Biochemist: The target is the iron transporter FeoA from the Terrabacteria group, possibly just one domain of it, and the binder is a nanobody.

Target sequence: MTKLTDISVGRHTTVLELKASDLLRERMLALGLTRGARIEVIRRGPSGDPTVYGIRGTMIALRREEADLISVIE

Starting nanobody: EVQLVESGGGLVQPGGSLRLSCAASGRISSFDYTAWYRQAPGKGRELVAGINSGGGTDYADSVKGRFTISRDNAKNTLYLQMNSLRPEDTAVYYCVAERWRRWGSIRVLGPENVYWGQGTLVTVSS

Backbone model:
């Protein structure tokens, strides 16, 4: 299963599934991280964490443990 | 309103050194991420170096070992020490500061939370 963290900087991918639960899941869904949504990897943060992603014209910074909860189509 | 003012740019020979400074009008420690970007003529802006609030740094591969980012919270200033300069380092260098909005554990960044300086020109030429 391909995770968001596996996608290289400068590339796009498509959300397949969220493994997040509770409030984190609700926030991810509200940001548009739904099945079929496009997400771009904008940059790695200092020391590789957090990574900045683009979704629906918004940028979000996710730590590895958060981004690992997002399955994607490579 | 946050203002960022770069200084230290100029003309330098290959192999030379420059130190760029970026003075922030507010508390620089309040930003989650501060960085230097550069834009060469006819090219897009690229990240050169960044430093987060915890002091972690990251560098573009092309400048690793030659450039050092640092910040002095007491002076509200971000620095970029540039050594062993090459003609391909010629660009306008921009100071950037980001104040991420927190939403639980998620950080959200919109255009209104990104602050750019006006840029300082660095020319590396014989």
């Amino acid at each position: 299963m391909t995770k968001l963290t596996d996608i290289s900087v400068g590339r796009h991918t498509t959300v397949l599934e969220l493994k997040a639960s509770d409030l984190l899941r609700e926030r991810m869904l509200a940001l548009g991280l739904t099945r079929g949504a496009r997400i771009e990897v904008i940059r790695r943060g200092p020391s590789g964490d957090p990574t900045v992603y683009g979704i629906r014209g918004t940028m979000i910074a996710l730590r590895r443990e958060e981004a690992d909860l997002i399955s994607v189509i490579e | 309103e946050v203002q960022l003012v770069e200084s230290g740019g100029g003309l330098v020979q290959p192999g030379g050194s420059l130190r760029l400074s970026c003075a922030a009008s507010g508390r620089i420690s309040s930003f989650d991420y501060t960085a230097w970007y550069r834009q060469a003529p006819g090219k897009g802006r690229e990240l050169v170096a960044g430093i987060n609030s915890g002091g972690g740094t990251d560098y573009a591969d092309s400048v690793k070992g030659r450039f050092t980012i640092s910040r002095d919270n007491a002076k509200n200033t971000l620095y970029l020490q540039m050594n062993s300069l090459r003609p391909e380092d010629t660009a306008v260098y921009y100071c950037v500061a980001e104040r991420w909005r927190r939403w639980g554990s998620i950080r959200v960044l919109g255009p209104e939370n990104v602050y750019w300086g006006q840029g300082t020109l660095v020319t590396v030429s014989s």

What does the site look like?

Structural biologist: Numbering sequentially along each chain, without an antibody scheme, FeoA offers a strand from Thr58 to Leu62, with Val52 nearby. It also presents a helical patch around Leu24, Arg27 and Leu31, and a stretch carrying Arg43, Arg44 and Pro46. The nanobody's CDR3 pairs with the strand and reaches both the helix and Arg43, while CDR1 and CDR2 lie by Pro46. All the structures and outcomes here are computational predictions, judged at the interface rather than measured.

Biochemist: G50W/E98D: keep or toss, binding-wise?

Structural biologist: Toss; predicted binding worsens. In the starting nanobody, Gly50 of CDR2 grazes target Pro46, and Glu98 of CDR3 forms a salt bridge with target Arg43. The variant cannot be placed reliably. Tryptophan may crowd the interface, or the shorter aspartate may fall short of the arginine.

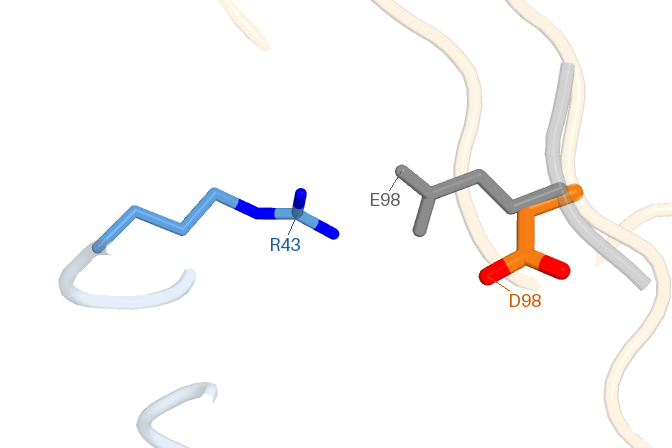
E98D beside target Arg43, laid onto the earlier pose, with the old side chain gray, the new one orange and the target blue. Throughout, dashed lines are the polar contacts of just the one model drawn; only those that persist from model to model count as bonds in the text.

Biochemist: Is binding preserved, improved or reduced following R107Y?

Structural biologist: Preserved, in the prediction, so the starting design remains the current lead. Tyrosine keeps this CDR3 position's backbone hydrogen bond to target Ala61, packs against it, and replaces a like-charge encounter with target Arg63 with a hydrogen bond. That looks favorable, yet brings no clear gain.

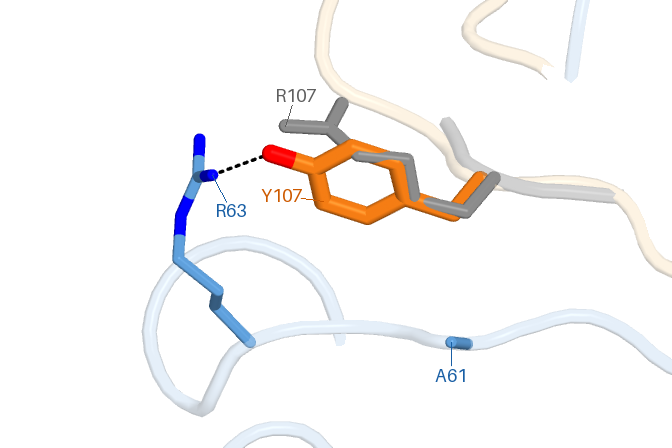
R107Y with target Ala61 and Arg63.

Biochemist: Does binding rise after W103Y?

Structural biologist: Yes, it is predicted to rise, and this becomes the current lead. Either ring at this CDR3 position rests on target Arg27, Ala30 and Leu31. Nanobody Val108 now meets Leu31 too, while nanobody Tyr33 and Asp58 stop packing against target Pro46. The smaller ring may let the loop settle better on the helix.

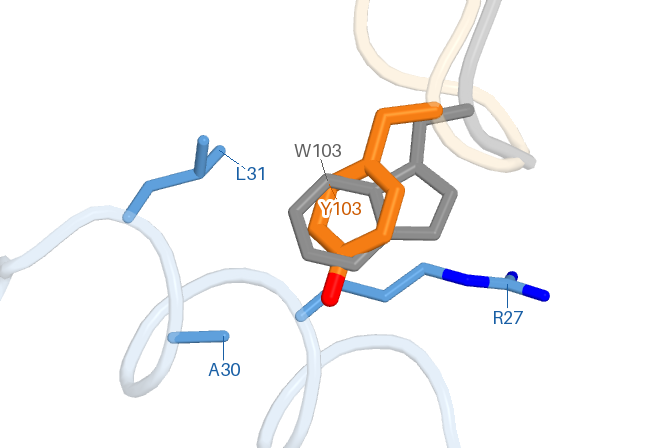
W103Y with target Arg27, Ala30 and Leu31.

Biochemist: Keep or toss N52D/D58N/L109W?

Structural biologist: Keep; modelled binding improves, and all three carry forward. In CDR2, position 52 still only brushes target Pro46, but Asn58 packs against that proline and hydrogen-bonds to the backbone of target Arg44. In CDR3, Trp109 retains leucine's packing and backbone bond with target Met59 and adds Val52, Ile60 and Ala61. Nanobody Trp100 gives up target Val52, Met59 and Ile60, while Val108 gains Ile60. No single substitution can take the credit.

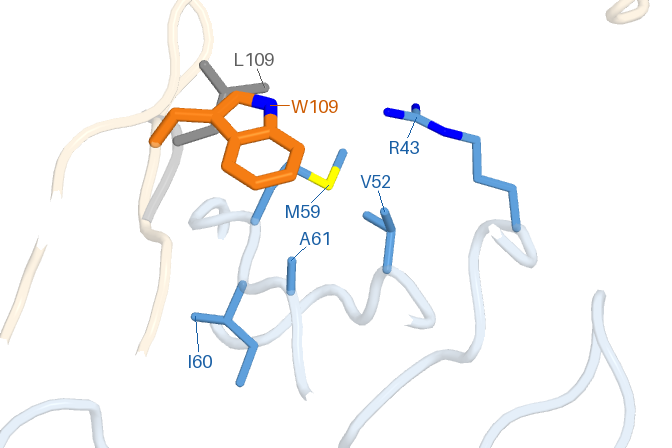
L109W with target Arg43, Val52 and Met59 through Ala61.

Biochemist: Does R107I/W109L preserve, improve or reduce binding?

Structural biologist: Computed binding is preserved, and the current lead stays. Both backbone bonds to the strand survive. Leu109 holds target Val52 and Met59 but lets go of Ile60 and Ala61, and nanobody Val108 also loses Ile60. New contacts may compensate: nanobody Tyr37 hydrogen-bonds to target Arg43, and Ile106 meets target Met28.

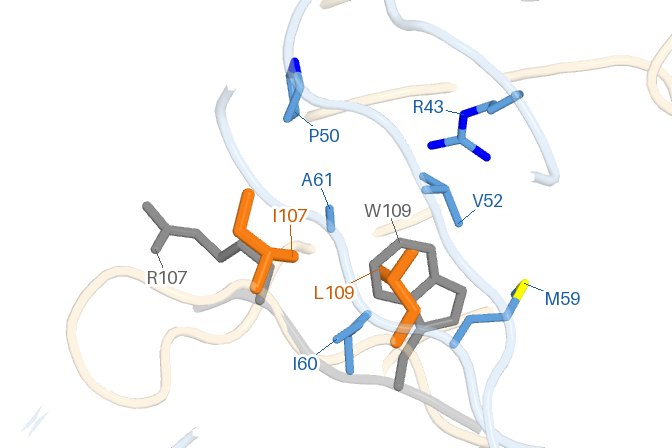
R107I/W109L with target Pro50, Val52 and Met59 through Ala61.

Biochemist: Tell me whether binding rises after T57S/S105R/V108P.

Structural biologist: No, it is expected to fall sharply, with no dependable placement. In the current lead, Thr57 of CDR2 skims target Pro46; in CDR3, Ser105 hydrogen-bonds to target Glu66 and Val108 lies against target Leu31 and Ile60. Arginine might be too bulky despite its complementary charge, or proline might distort the backbone beside the strand.

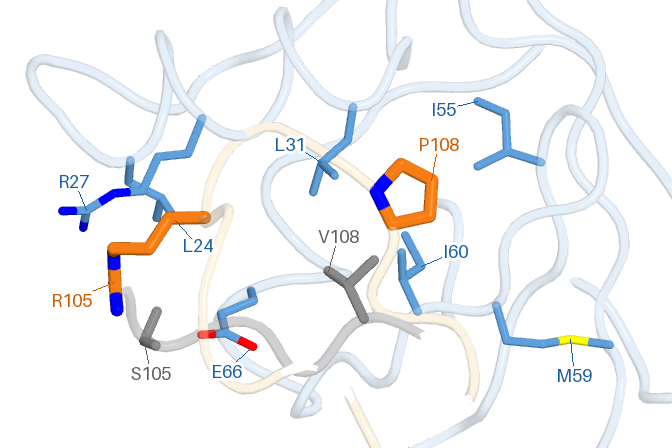
S105R/V108P laid onto the earlier pose, with target Leu31, Ile60 and Glu66.

Biochemist: G110L: keep or toss?

Structural biologist: Toss; predicted binding is much worse. Gly110 in CDR3 lightly touches target Gly57, whereas leucine finds no stable partner. Elsewhere in the loop, Ser105 loses target Glu66, Ile106 loses target Leu62, and Val108 loses target Leu31. That suggests glycine's small size or backbone freedom helps seat the whole segment.

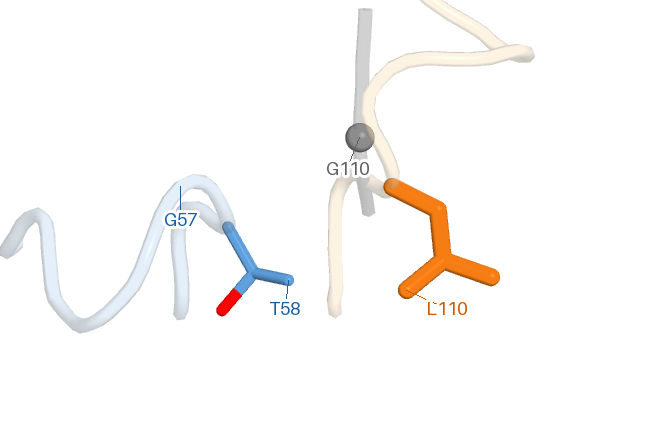
G110L with target Gly57 and Thr58.

Biochemist: Is binding preserved, improved or reduced with T57N?

Structural biologist: Preserved, as modelled, and the current lead keeps threonine. Both residues make only glancing contact with target Pro46, so this polar exchange in CDR2 probably has little to act on.

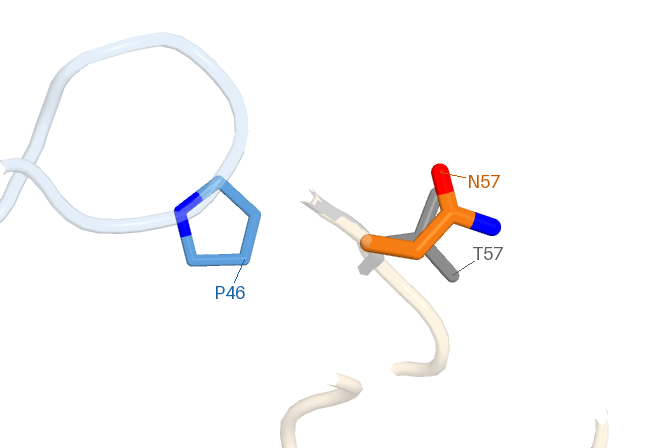
T57N with target Pro46.

Biochemist: Does binding go up after Y33A/T57N/W109Y?

Structural biologist: No, it drops steeply in the prediction, and the complex is too uncertain to read. Alanine removes the CDR1 ring that lies against target Arg43, while tyrosine puts a polar hydroxyl where Trp109 covers a hydrophobic patch. T57N alone is neutral, so suspicion falls on the other two.

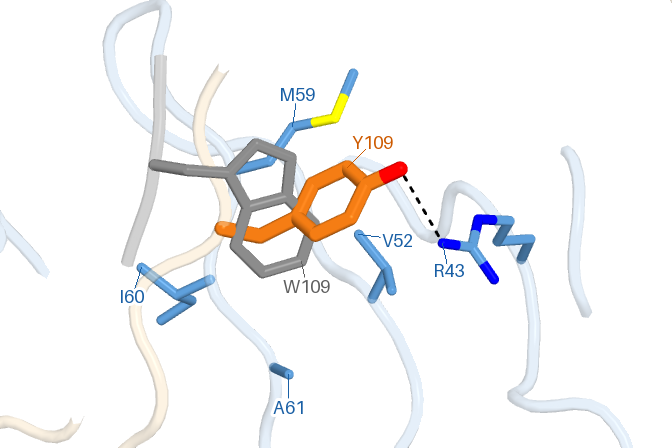
W109Y with target Arg43, Val52 and Met59 through Ala61.

Biochemist: Would you keep or toss W109M?

Structural biologist: Toss; computed binding worsens greatly. Met109 keeps its packing and backbone bond with target Met59 but loses Val52, Ile60 and Ala61. Nanobody Trp100 regains target Val52, Met59 and Ile60, apparently without making up the difference. Hydrophobicity alone seems insufficient at 109.

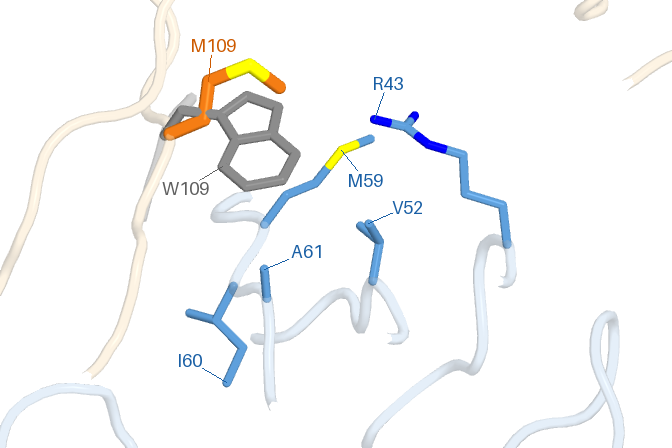
W109M with target Arg43, Val52 and Met59 through Ala61.

Biochemist: Following G56Y/T57V, is binding preserved, improved or reduced?

Structural biologist: Reduced, by prediction. In CDR2, Tyr56 packs against target Pro46, which glycine only grazes, and position 57 stays peripheral. However, nanobody Asn58 loses its hydrogen bond to the backbone of target Arg44, which may cost more than the ring adds.

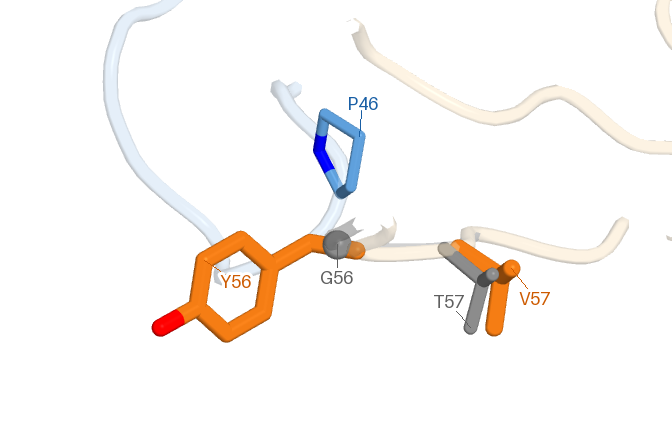
G56Y/T57V with target Pro46.

Biochemist: Does binding rise after R107N/W109V?

Structural biologist: Yes, modelled binding rises, making this the current lead. Asn107 keeps the backbone bond to target Ala61 without arginine's packing. Val109, though far smaller than tryptophan, still touches target Val52, Met59, Ile60 and Ala61 and bonds to the Met59 backbone. Nanobody Gly110 adds its own backbone bond to Met59, and Trp100 gains target Pro50. Meanwhile Tyr103 loses target Ala30, and Val108 loses target Leu31 and Ile60. Beta-branched valine favors strand geometry and may improve the pairing, though its effect cannot be separated from asparagine's.

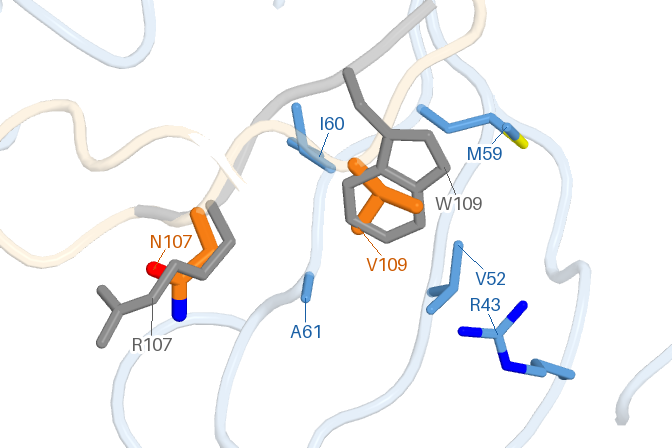
R107N/W109V with target Arg43, Val52 and Met59 through Ala61.

Biochemist: Y33N/V109Y: keep or toss?

Structural biologist: Toss; expected binding is far weaker, and no trustworthy arrangement emerges. The nanobody again gives up its ring against target Arg43 while putting tyrosine at the position facing the hydrophobic patch. Either could be responsible.

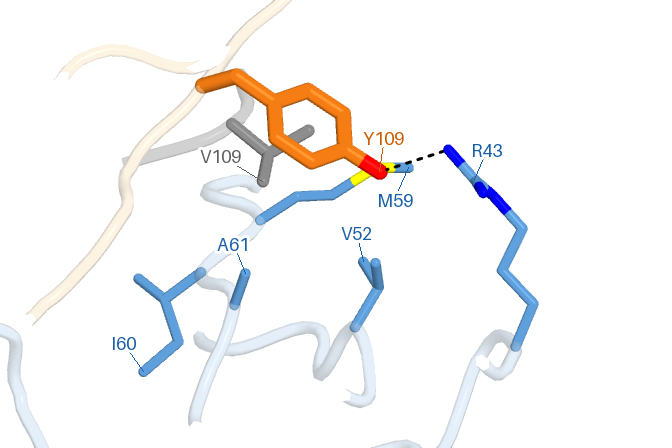
V109Y with target Arg43, Val52 and Met59 through Ala61.

Biochemist: Does G56S/N58D/P111G leave binding preserved, improved or reduced?

Structural biologist: Greatly reduced, as computed. Ser56 and Asp58 both pack against target Pro46, but the bond to the Arg44 backbone disappears, perhaps because aspartate lacks asparagine's donor group. In CDR3, Gly111 loses proline's light contact with target Gly57 through Met59. Val109 also loses target Val52, and Gly110 its bond to target Met59, so a floppier loop may contribute.

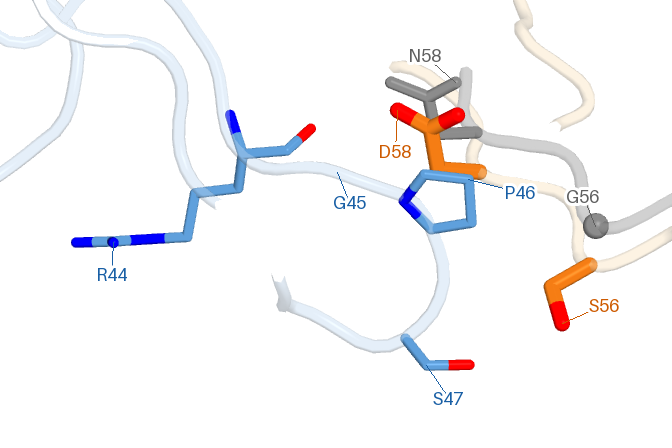
G56S/N58D with target Arg44 through Ser47.

Biochemist: Is there a rise in binding after W100V/V109M?

Structural biologist: No, predicted binding falls a long way, and the nanobody cannot be positioned with any certainty. Val100 removes the CDR3 ring lying on target Pro50 and Ala61, while Met109 replaces the valine that spans target Val52 and Met59 through Ala61. Methionine already fares poorly at 109 in an earlier design, so Trp100's own share is unclear.

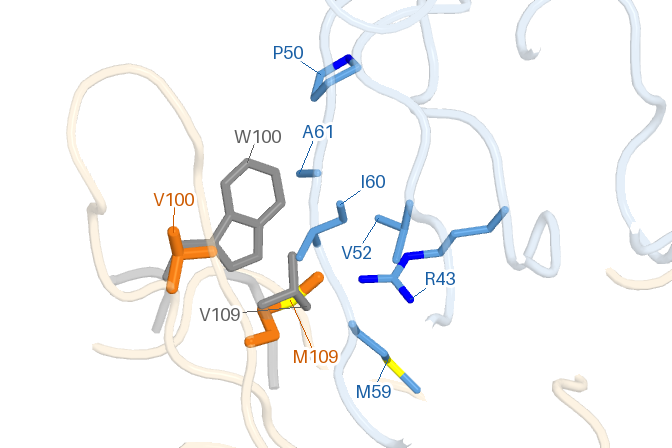
W100V/V109M with target Pro50, Val52 and Met59 through Ala61.

Biochemist: V109L: keep or toss, binding-wise?

Structural biologist: Toss; modelled binding is far worse. Leu109 keeps only target Met59, through packing and the backbone bond, and loses Val52, Ile60 and Ala61. Gly110's bond to target Met59 goes too, although Val108 regains target Leu31. Moving the branch one carbon outward seems to spoil the fit in this design.

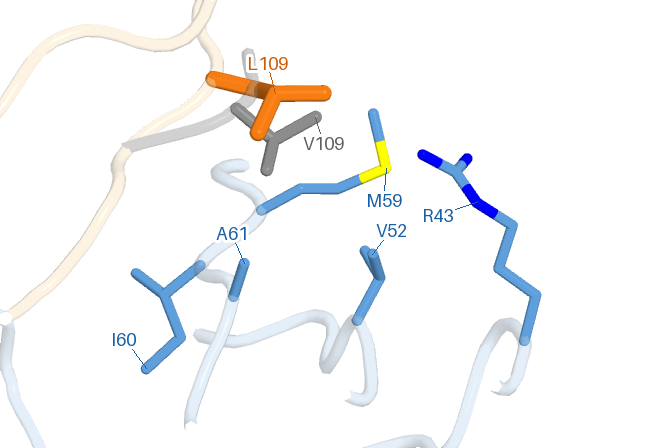
V109L with target Arg43, Val52 and Met59 through Ala61.

Biochemist: Which design comes out best overall?

Structural biologist: The best design carries N52D/D58N/W103Y/R107N/L109V. It is predicted to bind far better than the start, with a confidently modelled interface.

Final nanobody: EVQLVESGGGLVQPGGSLRLSCAASGRISSFDYTAWYRQAPGKGRELVAGIDSGGGTNYADSVKGRFTISRDNAKNTLYLQMNSLRPEDTAVYYCVAERWRRYGSINVVGPENVYWGQGTLVTVSS

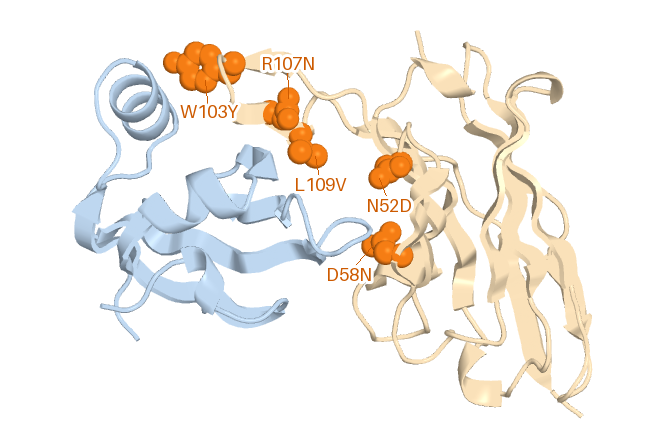
The final complex, with the target pale blue, the nanobody pale orange and the changed side chains as orange spheres.

Biochemist: So what does this target want from a binder?

Structural biologist: The predictions favor a CDR3 that pairs backbone to backbone with the target strand: position 107 with Ala61, and 109 and 110 with Met59. Position 107 tolerates varied side chains. Position 109 does best with a hydrophobic residue spanning target Val52 and Met59 through Ala61, as valine and tryptophan do. Methionine there fares badly, and leucine depends on context, holding level alongside R107I but falling far behind valine.

Around that core, the favored nanobody puts Tyr103 and Ile106 on the helix, Trp100 on target Pro50, and Ser105 by target Glu66. Aromatic Tyr33 and acidic Glu98 meet target Arg43, and Asn58 bonds to the backbone of target Arg44. The predictions argue against bulk at 110. They also advise caution about shrinking Tyr33, Glu98 or Trp100, adding proline at 108 or removing it at 111, though those substitutions appear only in combination with others.